# Mutations in a nanobody directed at a SnoaL-like domain-containing protein

The target, a SnoaL-like domain-containing protein from Actinomycetes: MTTTTRTDLEIVSGLYEAFGVRDLDTIRAAIAPDFTMTQTDRLPWGGTHRGPDGFFGFLGTLLSHLEPTLEIEALYDAGDHIVEVGHTTGTVLAHGNTFRLREIHTWTLRDGLVTSYHVYVDTPAMTAALRGETVTAE

The starting nanobody (VHH): QVQLVESGGALVQPGGSLRLSCAASGFTFDGLNIRWYRQAPGKEREWVAGMNTDFGIDSYEDSVKGRFTISRDDARNTVYLQMNSLKPEDTAVYYCNVGKNRNYWGQGTQVTVSS

Backbone model:
């Protein structure tokens, strides 16, 4: 049996897989032109980012501050959103300290393309990590 | 011995261009994150640009995007920051930083943008 229809859940799962193998072309192709993403502007990579170029600008800035690994614990189809729950772990590049913090990602899609992406992390703990503290937060 | 040495800082008029160099000895840049920072008098050191060699992504702080370009020359074991359309606000000591598990800093090179 062959299916050509992918659920929003399958599309988002595929994006995490593409990131893991550094297939940035697949990621770019999945992002709608009117895409927006946000994270608090209290973080160096935060603010509002638009379009595929905005996404990769966000990613590049984040990767200039952190060497992170995403530990996905669950991926839910919540109807209006796809929700990822897990931890972000890694090293702060400027200081060499480590972190392991709760994070949540939310995604929206339209016609198989990602239209929004929001990133939530324990911001006080991440700010402490960026100052050089080793942090763990649930 | 592991060293990073920045060079190329100068006095330049607004609108001018400079290319900064960061030469590494004792290691190669492969698999490392390379970053440029700057510190203006009385200000905290701020991130300017980065090159993630593992992902192949370059990144820039908003105020320099479109004007600055990070690049590298593996034959010379050197990373560059090309700075175009320079503004007085770009005046700072520029630092090269390289790290993954260990964190190496150069001593800095002064860039001054003034009439």
């Amino acid at each position: 049996m062959t299916t050509t229809t992918r659920t929003d859940l399958e599309i988002v799962s595929g994006l995490y897989e593409a990131f893991g193998v550094r297939d940035l072309d697949t990621i770019r192709a999945a992002i709608a032109p009117d895409f927006t993403m946000t994270q608090t502007d209290r973080l160096p990579w935060g603010g509002t980012h638009r379009g595929p170029d905005g996404f990769f600008g966000f990613l590049g800035t984040l990767l200039s501050h952190l060497e992170p690994t995403l530990e996905i614990e669950a991926l839910y189809d919540a109807g209006d959103h796809i929700v990822e729950v897990g931890h972000t772990t890694g090293t702060v590049l400027a200081h060499g300290n480590t972190f392991r913090l709760r994070e949540i990602h939310t995604w929206t899609l339209r016609d198989g393309l990602v239209t929004s992406y929001h990133v939530y992390v324990d911001t006080p703990a991440m700010t402490a990590a960026l100052r050089g503290e080793t942090v763990t937060a649930e | 011995q592991v060293q990073l040495v920045e060079s190329g800082g100068a006095l330049v008029q607004p609108g001018g261009s400079l290319r900064l160099s960061c030469a590494a000895s004792g290691f190669t840049f492969d698999g490392l994150n390379i970053r440029w920072y700057r510190q203006a008098p009385g200000k905290e050191r701020e991130w300017v640009a980065g090159m993630n060699t593992d992902f192949g992504i370059d990144s820039y702080e908003d105020s320099v995007k479109g004007r600055f370009t990070i690049s590298r020359d593996d034959a010379r074991n050197t990373v560059y920051l090309q700075m175009n359309s320079l503004k007085p606000e770009d005046t700072a000591v520029y630092y090269c930083n390289v790290g993954k598990n260990r964190n190496y800093w150069g001593q800095g090179t002064q860039v001054t943008v003034s009439s």

The site combines a helical surface with neighboring loops. Binder CDR2 meets a hydrophobic patch formed by target Phe19, Leu24, Leu59 and Leu63, and also reaches target Arg22, Gly60 and Ser64. Binder framework Trp47 rests on target Thr61, Ser64 and His65, while CDR1 and CDR3 reach the loop carrying target Leu93. Numbering is sequential along each chain, with no antibody scheme, and all mutations are in the binder. Every structure and outcome here is a computational prediction, not a laboratory measurement.

Round 1. Gly50→Asp + Asp54→Ala + Ser59→Arg, all in CDR2, is predicted to destabilize the starting complex severely. Originally, Gly50 grazes target Ser64, Asp54 forms a salt bridge with target Arg22, and Ser59 hydrogen-bonds to target Ser64 and the Gly60 backbone. The variant cannot be placed reliably. Crowding against the helix is plausible, but no mutation can be singled out.

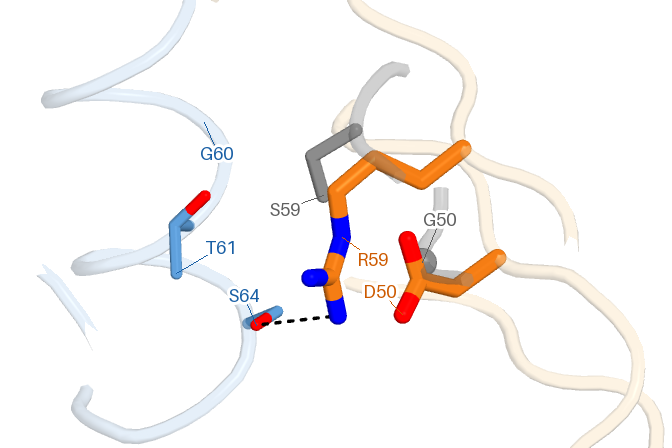
Ser59→Arg + Gly50→Asp near target Gly60, Thr61 and Ser64, with old side chains gray, new ones orange and target residues blue. Dashes in these pictures mark polar contacts in a single prediction; the text counts only contacts that most of the models share.

Round 2. With Gly50→Ile alone, predicted affinity decreases sharply, and no dependable binding geometry emerges. Glycine already brushes target Ser64, so there is probably too little room for a bulky, branched side chain.

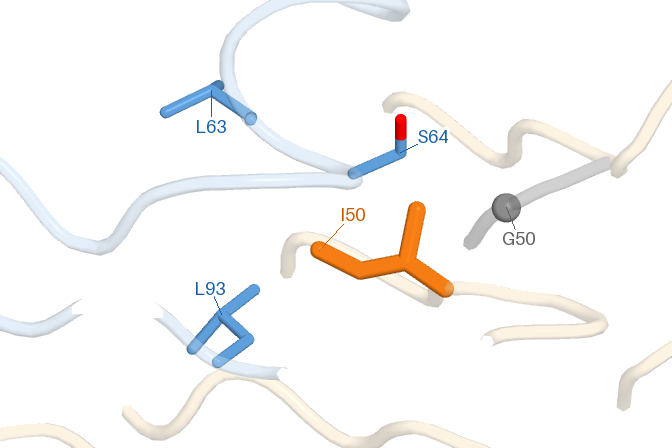
Gly50→Ile with target Leu63, Ser64 and Leu93.

Round 3. Asn103→Trp, in CDR3, is predicted to destabilize the complex greatly. Asparagine hydrogen-bonds to the backbone of target Leu93 and Ala94, whereas the variant's placement is uncertain. The large indole probably cannot fit against this loop as the small amide does. The starting design remains the running best.

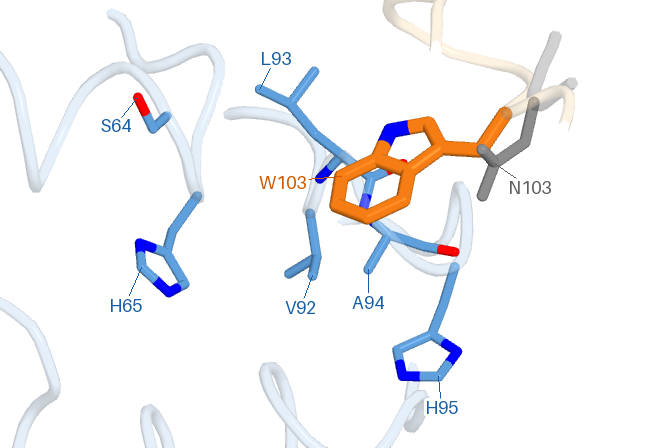
Asn103→Trp, overlaid on the earlier pose, with target Ser64, His65 and Val92 through His95.

Round 4. Ile34→Met + Phe55→Trp + Asn103→Ser increases predicted affinity. In CDR2, Trp55 keeps phenylalanine's contacts with target Phe19, Arg22 and Leu63 and adds Ile27 and Leu59. CDR1 position 34 has no consistent target contact before or after, and Ser103 only skims the loop that asparagine bonded to. Binder Asp54 now lies against target Arg22 without a salt bridge. Fuller coverage of the hydrophobic patch is a likely explanation, although the mutations are not tested separately. All three are carried forward.

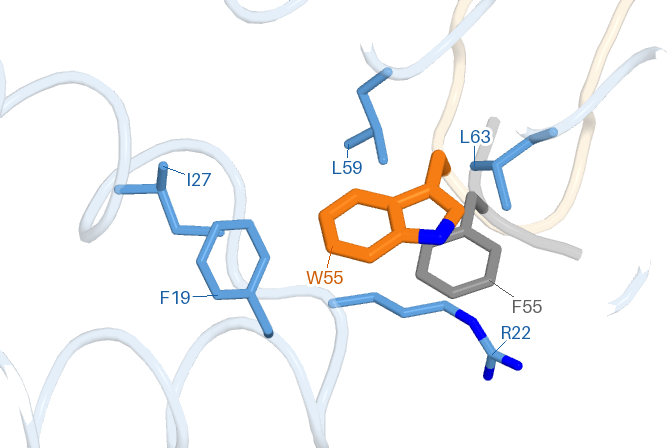
Phe55→Trp among target Phe19, Arg22, Ile27, Leu59 and Leu63.

Round 5. Trp55→Tyr decreases predicted affinity relative to the new running best. Tyrosine retains target Phe19, Arg22, Leu59 and Leu63 but exchanges Ile27 for Leu24, and binder Asp54 regains its salt bridge. The smaller, more polar ring seems to fill the patch less well than indole.

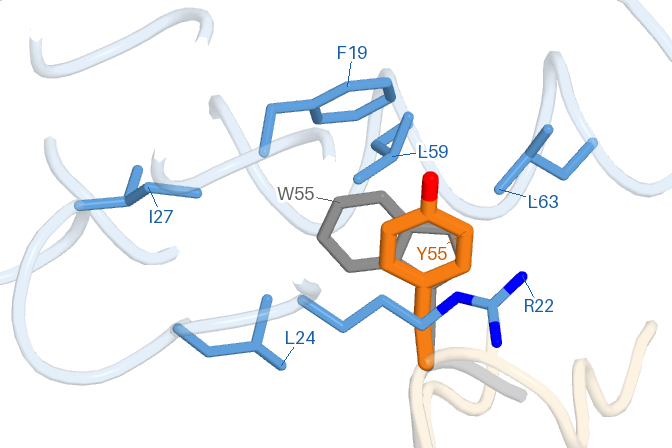
Trp55→Tyr with target Phe19, Arg22, Leu24, Ile27, Leu59 and Leu63.

Round 6. Ser103→Gly is predicted to destabilize the complex strongly. Serine's faint contact with target Leu93 and Ala94 disappears. Elsewhere, binder Tyr37 and Trp47 gain hydrogen bonds to target Ser64, and binder Arg102 meets target Gly96. These contacts do not explain so large a loss, though glycine may make CDR3 too flexible.

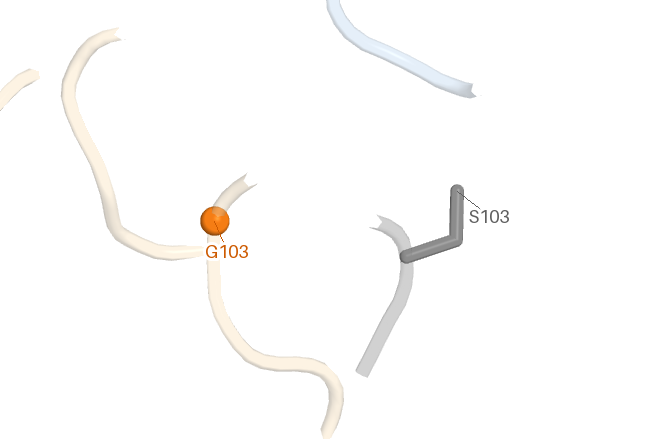
Ser103→Gly, with the earlier binder overlaid on the new pose and no target residue near enough to draw.

Round 7. Ile57→Leu, in CDR2, is predicted to stabilize the complex. In the running best, isoleucine contacts only target Leu59, whereas leucine also reaches Phe56 and Gly60. Moving the branch point outward apparently lets the same hydrophobic volume fit the helix better. Leu57 is kept.

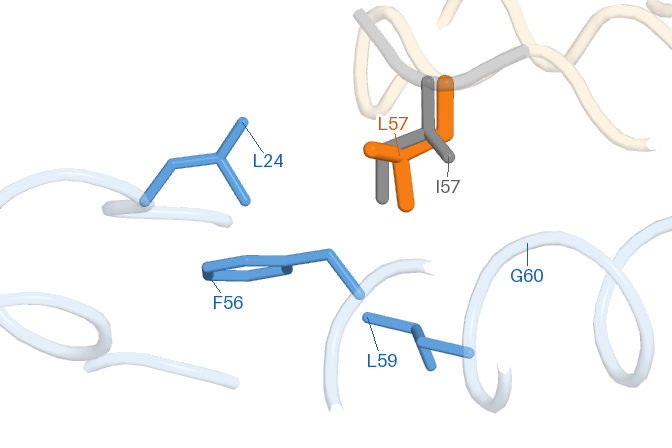
Ile57→Leu beside target Leu24, Phe56, Leu59 and Gly60.

Round 8. For Arg35→Asn + Asn52→Ser + Trp55→Met, predicted affinity decreases steeply. Arg35, in CDR1, lies against target Ser64 and Leu93, but asparagine scarcely reaches Ser64. Serine at CDR2 position 52 nearly loses contact with target Leu63. Met55 keeps target Arg22, Leu24 and Leu63 but gives up Phe19, Ile27 and Leu59. The binder shifts, and its Leu57 meets target Leu24. Three smaller side chains together probably leave the interface underfilled.

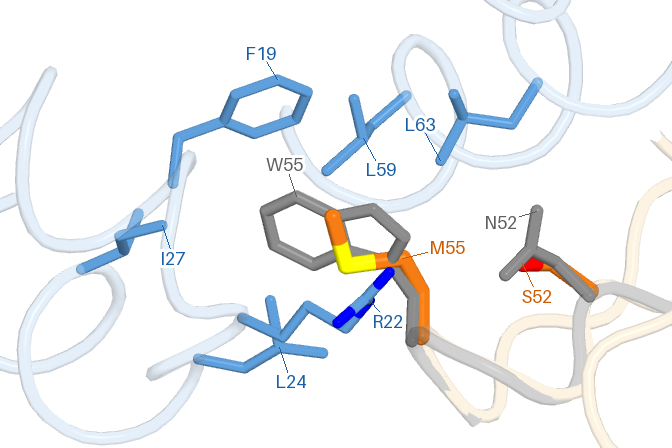
Trp55→Met + Asn52→Ser with target Phe19, Arg22, Leu24, Ile27, Leu59 and Leu63.

Round 9. Gly50→Thr + Asp54→Glu + Ser59→Gln is predicted to destabilize the complex markedly. Thr50 gains a hydrogen bond to target Ser64, but Gln59 trades serine's bonds to target Gly60 and Ser64 for one to the Gly57 backbone. Glu54 stays on target Arg22 while approaching the like-charged Glu67. Binder Arg35, Asn52 and Leu57 also lose packing contacts, suggesting that the added bulk disturbs a close fit.

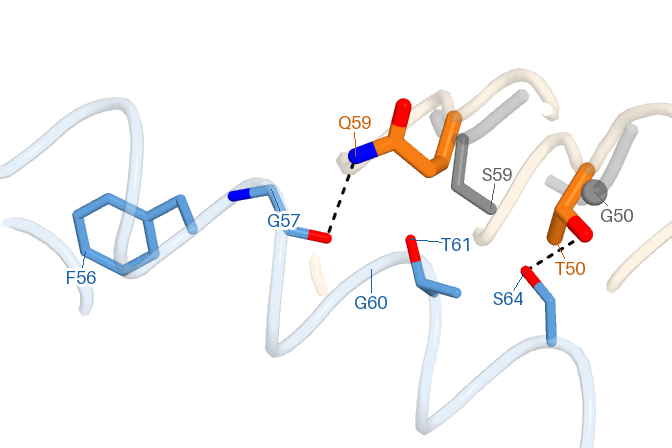
Ser59→Gln + Gly50→Thr with target Phe56, Gly57, Gly60, Thr61 and Ser64.

Round 10. With Ser103→Thr, predicted affinity increases. Serine, only marginally in contact in earlier models, here hydrogen-bonds to the backbone of target Leu93. Threonine keeps that bond and also packs against Leu93, presumably through its extra methyl group. Binder framework Trp105 gains a hydrogen bond to the backbone of target Ala94. Thr103 joins the running best.

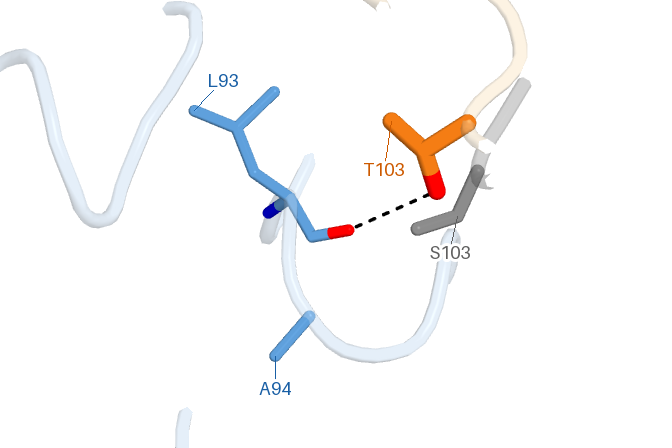
Ser103→Thr next to target Leu93 and Ala94.

Round 11. Arg35→Lys + Asp54→Glu + Thr103→Lys brings a large decrease in predicted affinity. Beforehand, binder Arg35 and Thr103 both rest on target Leu93, and binder Asp54 on target Arg22. Afterwards, no reliable arrangement is found. A long, charged lysine may suit the loop poorly at position 103, but the other mutations could also contribute.

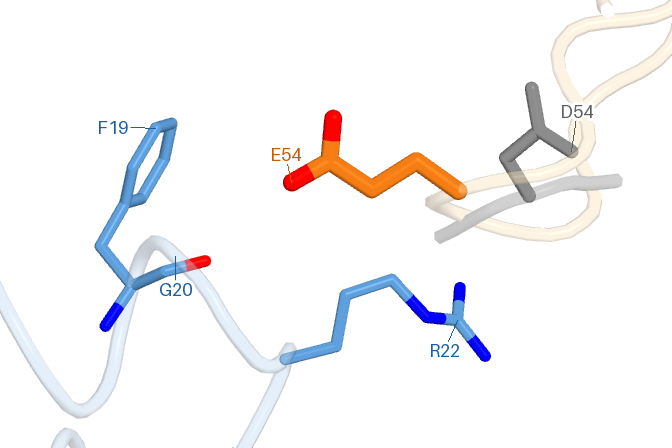
Asp54→Glu with target Phe19, Gly20 and Arg22.

Round 12. Ser59→Leu is predicted to destabilize the complex severely, leaving the binder's position unresolved. Serine sits against target Gly60 and hydrogen-bonds to its backbone and to target Ser64. Leucine's side chain can form neither bond and is probably too large for this spot.

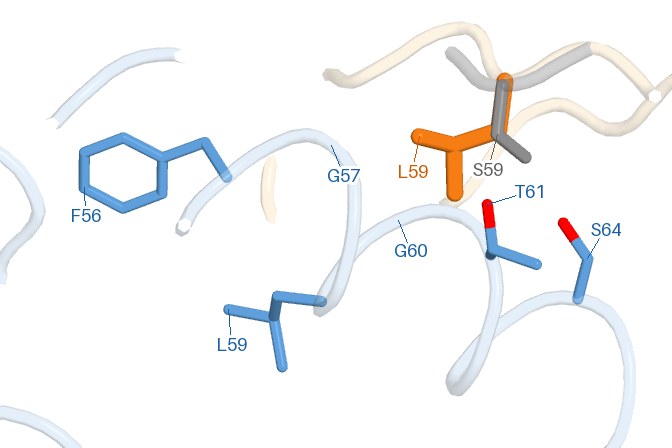
Ser59→Leu, overlaid on the earlier pose, with target Phe56, Gly57, Leu59, Gly60, Thr61 and Ser64.

Round 13. Asp54→Tyr decreases predicted affinity. Tyrosine removes the negative charge near target Glu67, stays against target Arg22 and adds a backbone hydrogen bond to it. However, binder Asn52, Trp55 and Thr103 lose packing with target Leu63, Ile27 and Leu93, respectively. These losses seem to outweigh both the local gains and a new hydrogen bond from binder Asn33 to the target Leu63 backbone.

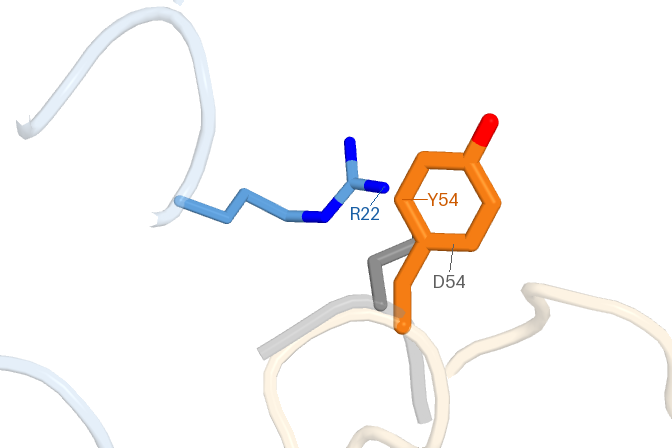
Asp54→Tyr beside target Arg22.

Round 14. Gly50→Phe + Asn52→Ser + Ser59→Asn is predicted to destabilize the complex greatly. The original residues face target Gly60, Leu63 and Ser64, and the variant finds no trustworthy placement. Crowding by Phe50 would agree with round 2, although its effect is not isolated here.

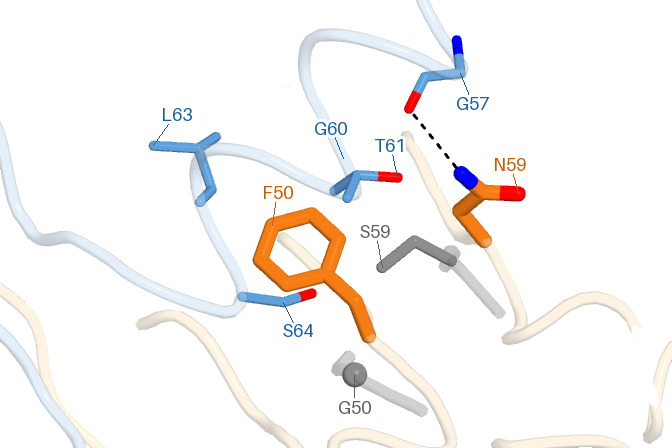
Ser59→Asn + Gly50→Phe with target Gly57, Gly60, Thr61, Leu63 and Ser64.

Round 15. After Leu57→Ser, predicted affinity decreases sharply. Leucine covers target Phe56, Leu59 and Gly60, while serine merely brushes Phe56 and Gly60. Binder Asp54 recovers its salt bridge with target Arg22 and is no longer close to Glu67, but this apparently cannot replace the hydrophobic packing.

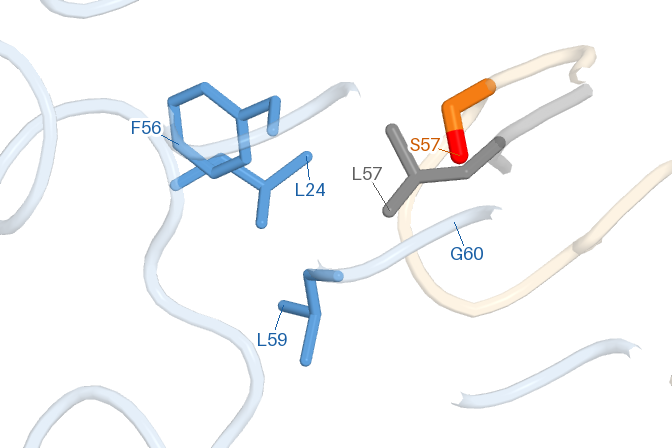
Leu57→Ser with target Leu24, Phe56, Leu59 and Gly60.

The best design overall comes from round 10 and carries Ile34→Met + Phe55→Trp + Ile57→Leu + Asn103→Thr. Its predicted affinity is far higher than that of the starting nanobody, and its interface is modelled with confidence.

Final sequence: QVQLVESGGALVQPGGSLRLSCAASGFTFDGLNMRWYRQAPGKEREWVAGMNTDWGLDSYEDSVKGRFTISRDDARNTVYLQMNSLKPEDTAVYYCNVGKNRTYWGQGTQVTVSS

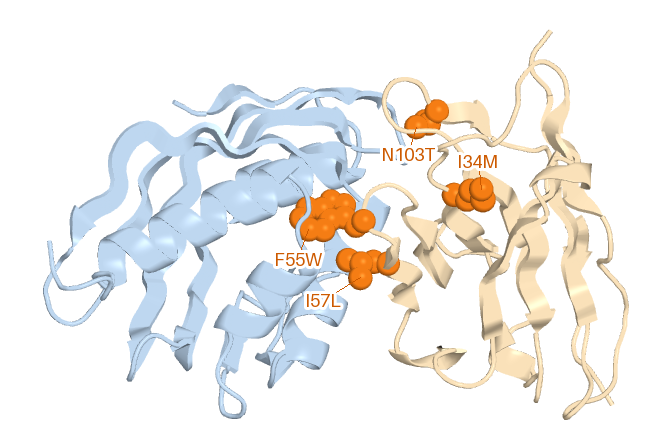
The whole final complex, with the target pale blue, the binder pale orange and side chains that differ from the start as orange spheres.

Against this target, the predictions favor broad hydrophobic packing from CDR2: Trp55 across target Phe19, Arg22, Leu24, Ile27, Leu59 and Leu63, and Leu57 along target Phe56, Leu59 and Gly60. Close to the helix they favor small binder residues, with Gly50 leaving room and Ser59 hydrogen-bonding to target Gly60 and Ser64. In CDR3 they favor Thr103, which offers target Leu93 both a hydrogen bond and compact packing. Binder Arg35, Trp47 and Asn52 supply further contacts, though none is mutated alone. The predictions disfavor added bulk at binder positions 50 and 59, smaller or more polar side chains at 55 and 57, and either glycine or tryptophan at 103. They prefer aspartate to tyrosine at 54, but do not favor giving up hydrophobic packing to regain its salt bridge with target Arg22.